Swapping side chains on a minibinder against a deaminase/reductase

The target was diaminohydroxyphosphoribosylaminopyrimidine deaminase / 5-amino-6-(5-phosphoribosylamino)uracil reductase from Pseudomonadota.

Target sequence: MSFRPSRRRDRRMMGRAHSLARLNHGLTGINPSVGCIILDSDGHVVGAGVTGLGGRPHAEEVALDEAGAAARGGTAYVTLEPCRERSQGGKSCSVKLLEAGIARVVCAIDDPHPVANGGIRALRDAGIEVRIGLGQRESRRLYRKFFASLL

Starting binder: EADYYDRINSRRFLDFLFKIFIQYYKSYAKEMYKNKSDPDEALDILERLIKKYIDIVELLEEDEED

All structures here were computed, and every effect on binding is a prediction drawn from them, not a measurement.

1. The first mutant carried the binder swaps Tyr4Leu, Ser10Asn and Glu64Met. Only Ser10, on helix 1, had a steady contact, a hydrogen bond to target Arg16. Predicted affinity came out flat, so the starting design remained the current lead. Asn10 kept the bond and the other two positions stayed unengaged, which probably explains the tie.

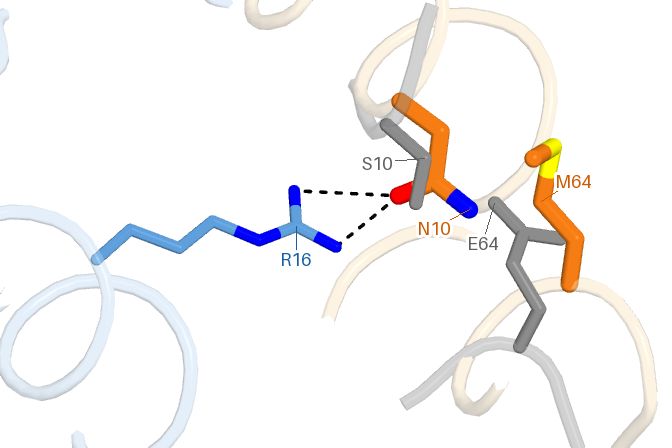
Ser10Asn and Glu64Met with target Arg16; old side chains are gray, new ones orange and target residues blue. These views use one predicted model apiece and draw its polar contacts as dashes; the text counts only contacts that most of the models share.

2. Ser27Leu, Tyr28Ala and Ile56Leu came next. Ser27 had no lasting contact, Tyr28 rested on target Leu53, and Ile56, on helix 2, lay against target Ser19. The mutant was predicted to lose affinity. It could not be placed reliably, though alanine plausibly offered too little surface to cover target Leu53.

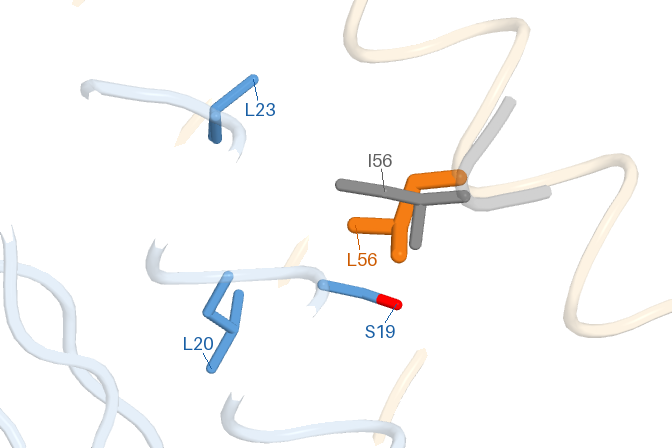
Ile56Leu with target Ser19, Leu20 and Leu23.

3. This mutant combined Tyr5Phe, Lys52Arg and Ile56Leu. Tyr5 lay against target Arg9 and His44 and hydrogen-bonded to the target's Asp42 backbone. Lys52 bonded to the backbone of target Arg22 and His25 and touched Leu23, while Ile56 met target Ser19. Predicted binding moved in neither direction. The pose was uncertain, making this weak evidence that the swaps were tolerated.

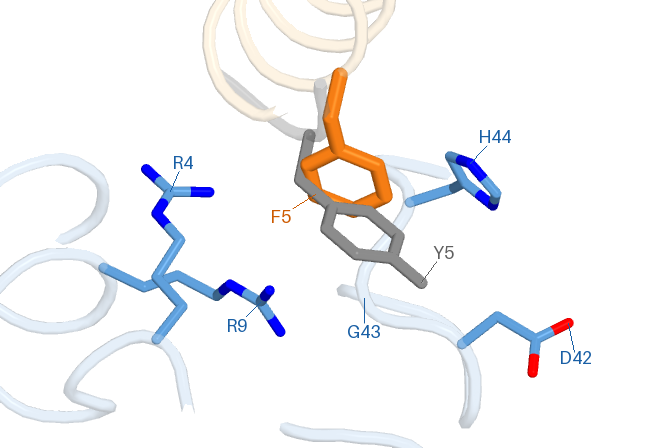
Tyr5Phe with target Arg9, Asp42, Gly43 and His44.

4. Phe16Tyr and Lys19His accompanied Ser27Ala, at a position without steady contact. Phe16 covered the target's Val45–Ala48 strand and Glu66, with which Lys19 formed a salt bridge. Predicted affinity was flagged down, and no dependable pose emerged. Mostly neutral histidine may have forfeited the bridge, or tyrosine's hydroxyl may have crowded the strand.

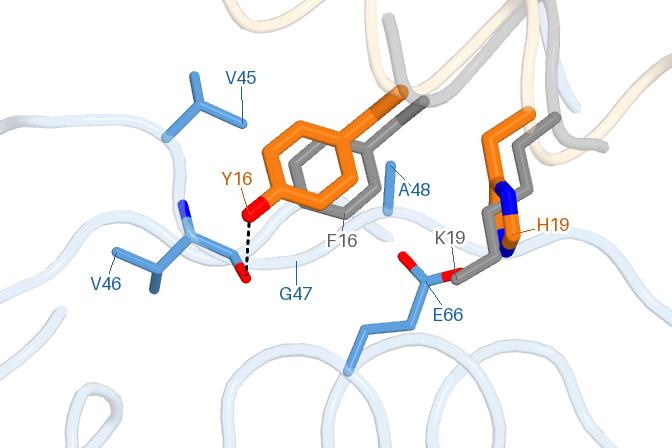
Phe16Tyr and Lys19His with target Val45–Ala48 and Glu66.

5. Glu1Gln and Asp66Gln altered the binder's free ends, and Ile8Ser replaced a residue that grazed target His44. The mutant was expected to match the current lead's affinity. None of the new residues held a contact, suggesting that these positions contributed little.

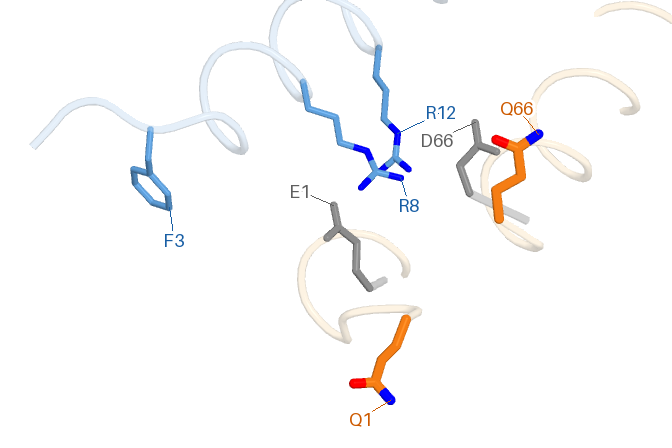
Glu1Gln and Asp66Gln with target Phe3, Arg8 and Arg12.

6. Asp6Gln, Asn9Tyr and Arg12Thr changed early helix 1. Asp6 formed a salt bridge with target Arg12. Asn9 hydrogen-bonded to the backbone of target Gly43 and Val45, and binder Arg12 to that of Val45; both leaned on target His44 and Val45. Modelled binding went downward, without a trustworthy pose. Losing a charge pair or the backbone bonds could each account for that.

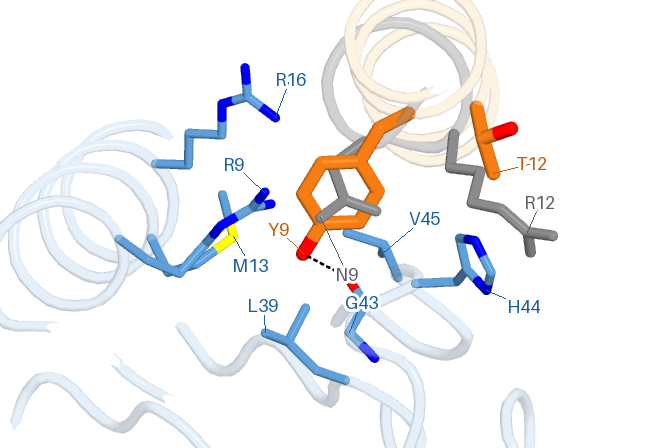
Asn9Tyr and Arg12Thr with target Gly43, His44 and Val45.

7. Asp6Gln returned with Phe21Leu and Ile45Phe. Asp6 paired with target Arg12, while Phe21 and Ile45 only brushed target Leu23 and Leu27, respectively. The affinity prediction fell, and the placement was unreliable. Both mutants lacking the acid at position 6 had now slipped, hinting that its charge mattered, although neither isolated it.

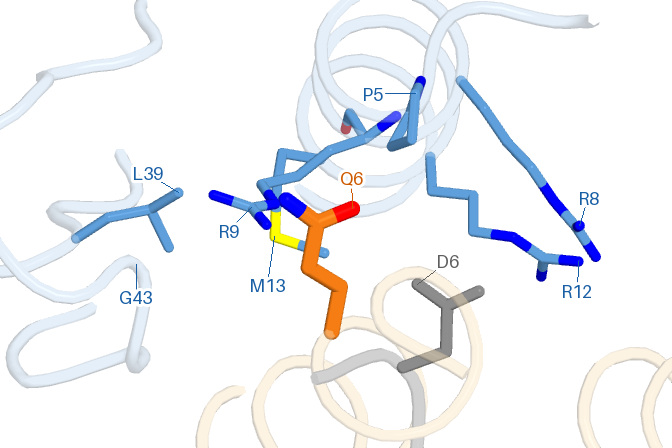
Asp6Gln, laid onto the earlier design's pose, with target Arg8, Arg9 and Arg12.

8. Ile8Thr, Asn9Arg and Asp66Asn followed. Ile8 skimmed target His44, Asn9 gripped the target backbone at Gly43 and Val45, and Asp66 was free. This mutant was predicted to bind more weakly, with no settled pose. Positions 8 and 66 had tolerated other swaps, so suspicion fell on binder Arg9: like tyrosine, it was probably too large for asparagine's short-range bonds.

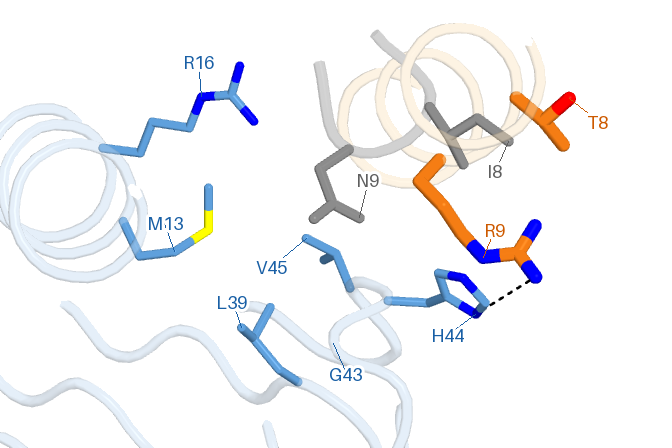
Asn9Arg and Ile8Thr with target Gly43, His44 and Val45.

9. Asp6Glu and Lys52Arg lengthened two charged residues. Asp6 reached target Arg12, and Lys52 the backbone of target Arg22 and His25. Predicted binding turned sharply upward, and this mutant became the current lead. Glu6 bridged both target Arg12 and Arg16, while Arg52 added a bond to the target's Leu23 backbone. Longer reach and arginine's extra hydrogen-bond donors likely helped, though Lys52Arg had brought no evident gain in mutant 3.

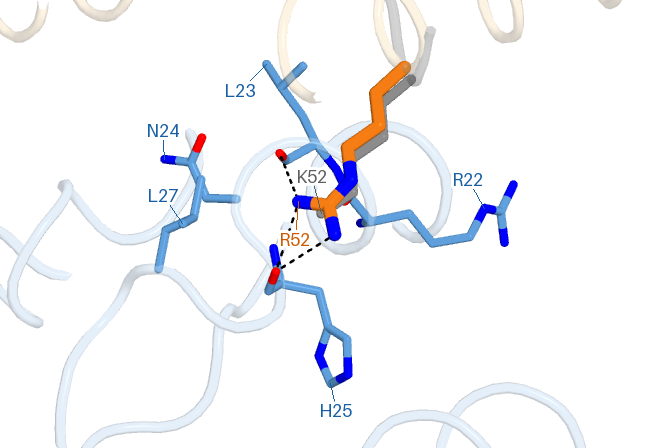
Lys52Arg with target Arg22–His25 and Leu27.

10. Tyr5Ala, Phe16Leu and Ile56Leu replaced residues resting on target His44, the Val45–Ala48 strand and Ser19, respectively. Predicted affinity dropped steeply, and the pose was unresolved. Two aromatic rings had gone at once, and leucine probably could not cover the strand as a flat ring did.

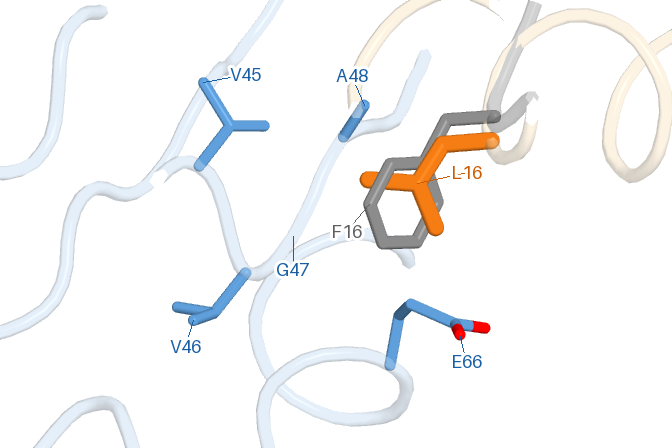
Phe16Leu with target Val45–Ala48 and Glu66.

11. Asp3Lys, Tyr5Phe and Leu49Val were tried together. Asp3 was unengaged, Tyr5 touched target His44, and Leu49 sat on target Leu27. The mutant was predicted to gain affinity and became the current lead. Phe5 met target Arg9, Gly43 and His44, Lys3 stayed free, and Val49 only skimmed target Leu23 and Leu27. Binder Tyr25 newly bonded to target Asn24 and nestled against Leu27 and Leu53, so a small reseating may have contributed.

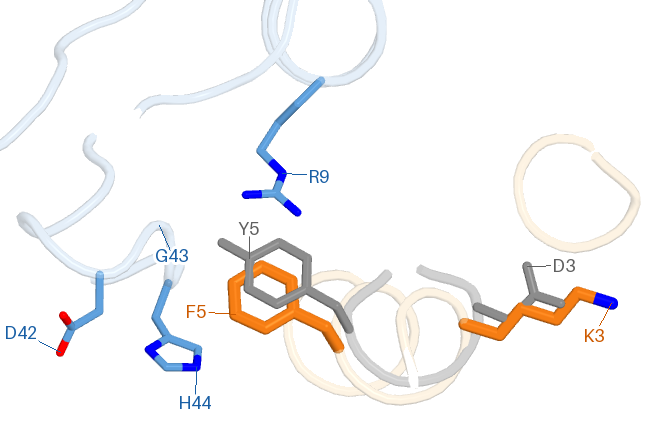
Tyr5Phe and Asp3Lys with target Arg9, Asp42, Gly43 and His44.

12. Leu17Ala, Phe21Ala and Leu60Val trimmed three side chains. Leu17 grazed target Leu20 and Leu23, Phe21 grazed target Leu23, and Leu60 lay on target Arg16. Computed binding showed no clear shift. The smaller residues kept similar contacts, so the bulk seemed dispensable. Binder Tyr25 lost target Asn24 and Leu27, perhaps offset by new contacts such as binder Leu59 on target Arg16.

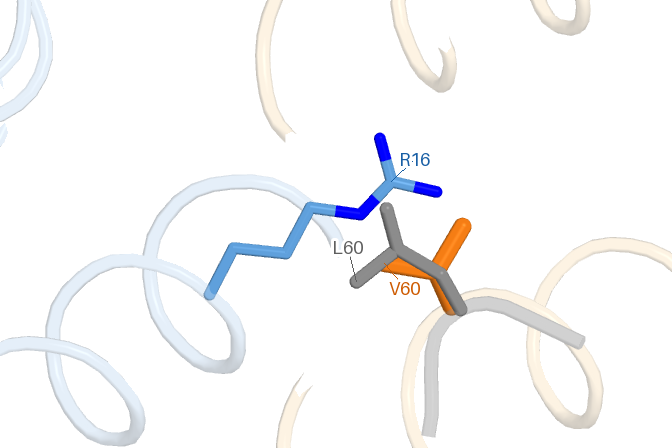
Leu60Val with target Arg16.

13. The next swaps were Phe21Met, Tyr25Phe and Ile45Val. Phe21 brushed target Leu23, Tyr25 engaged target Asn24, Leu27 and Leu53, and Ile45 now rested on target Leu27. Predicted affinity was far down. Met21 settled onto target Leu23, but Phe25 and Val45 held nothing, and binder Ile20 and Tyr24 lost contacts along the target's Ala48–Val50 stretch. This wider loosening seemed a likelier cause than Tyr25's missing hydrogen bond alone, which mutant 12 had done without.

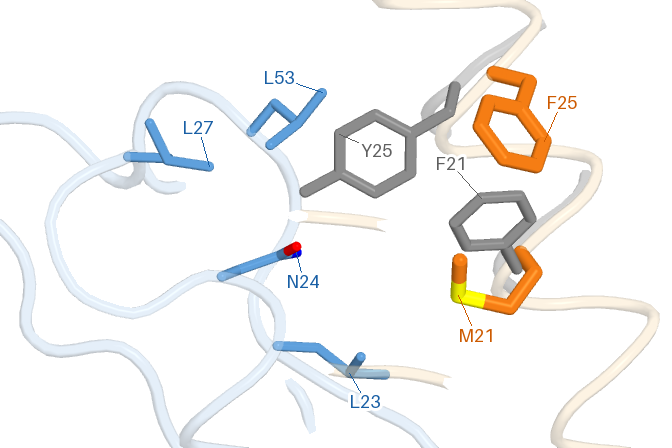
Tyr25Phe and Phe21Met with target Leu23, Asn24, Leu27 and Leu53.

14. Phe5Leu, Leu60Val and Asp63Glu were combined. Phe5 touched target Arg9, Gly43 and His44; Leu60 lay on target Arg16, and Asp63 formed a salt bridge with it. The mutant was expected to bind more tightly and became the current lead. Leu5 retained target Gly43 and His44, and Val60 retained target Arg16. Glu63 bridged both target Arg12 and Arg16, suggesting again that a longer acid suited this pair.

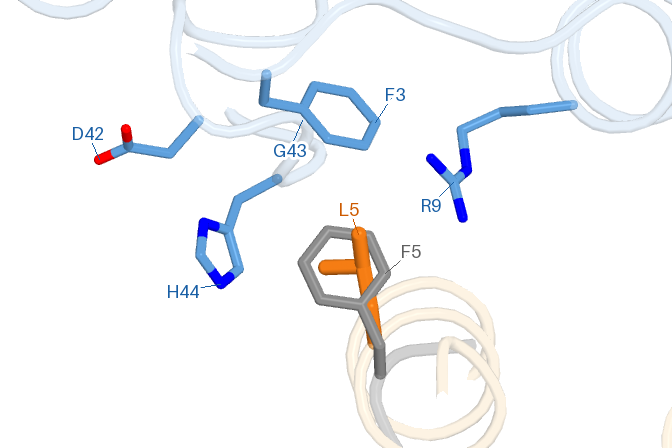
Phe5Leu with target Arg9, Asp42, Gly43 and His44.

15. This mutant carried Phe13Gln, Phe16Leu and Ile56Leu. Phe13 sat against target Arg16, Leu20 and Ile37, Phe16 covered the target's Val45–Ala48 strand, and Ile56 touched target Ser19 and Leu23. Modelled binding headed steeply downward, with no credible pose. Polar glutamine probably suited the greasy patch poorly, and both mutants containing Phe16Leu had now fared very badly.

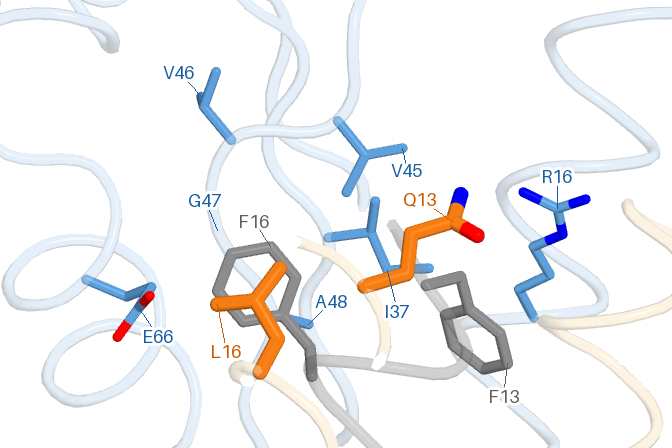
Phe16Leu and Phe13Gln with target Arg16, Ile37, Val45–Ala48 and Glu66.

16. Leu17Ala, Ile20Leu and Tyr28Leu reshaped helix 1. Leu17 skimmed target Leu20 and Leu23, Ile20 lay on target Ala48 and Gly49, and Tyr28 on target Leu53. Predicted affinity went up, making this mutant the current lead. Binder Leu20 kept its predecessor's contacts and also reached target Leu20, perhaps using room left by Ala17. Leu28 still covered target Leu53, and binder Phe21 settled onto target Leu23. Better nonpolar fit apparently outweighed contacts lost at binder Ile45 and Val60.

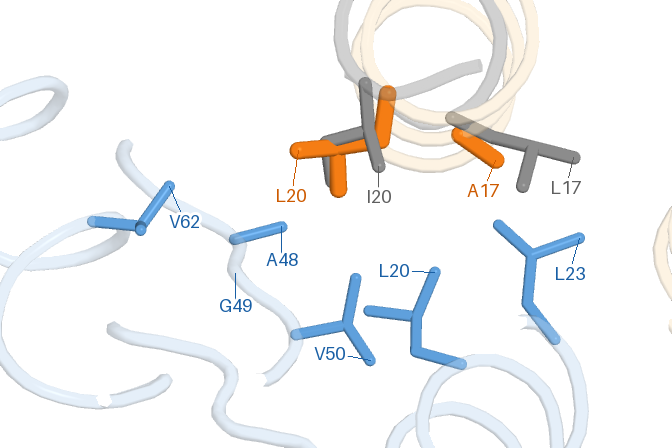
Ile20Leu and Leu17Ala with target Leu20, Leu23, Ala48 and Gly49.

17. Ile8Glu, Ser10Ala and Ile56Leu changed residues that grazed target His44, bonded to target Arg16 and touched target Ser19, respectively. The mutant was predicted to lose affinity. Glu8 remained marginal, and Ala10 lost the hydrogen bond, although binder Glu64 gained a salt bridge to target Arg16. Leu56 spread onto target Leu20 and Leu23, while binder Leu20 and Phe21 lost their hold on them. The missing bond or this competition may have been responsible.

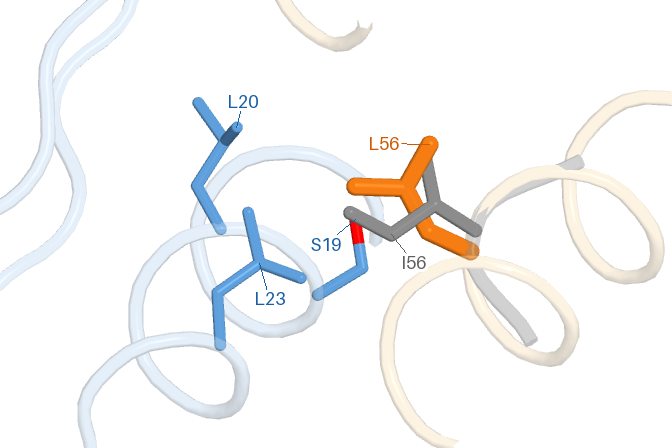
Ile56Leu with target Ser19, Leu20 and Leu23.

The best design was mutant 16, which also carried the swaps of mutants 9, 11 and 14. It was predicted to bind far better than the start, with a confidently modelled interface.

Final binder: EAKYLERINSRRFLDFAFKLFIQYYKSLAKEMYKNKSDPDEALDILERVIKRYIDIVELVEEEEED

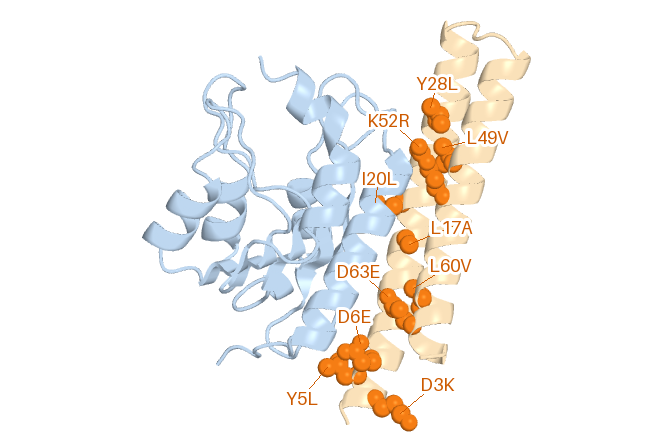
The final complex, target pale blue and binder pale orange, with side chains that differ from the start as orange spheres.

For this target, the predictions favored glutamates at binder positions 6 and 63, facing target Arg9, Arg12 and Arg16, and a small polar residue at 10. They favored binder Asn9, Arg12 and Arg52 for bonding to exposed target backbone, and Lys19 opposite target Glu66. The nonpolar center rested on binder Phe13, Phe16, Leu20 and Tyr24, with leucine sufficient at 5 and 28.

The predictions disfavored neutralizing binder position 6, enlarging Asn9, replacing Phe13 or Phe16, and changing Tyr25 and Ile45 together. Ile56Leu never appeared in an improved mutant. Because swaps always came in groups, each preference remains an inference.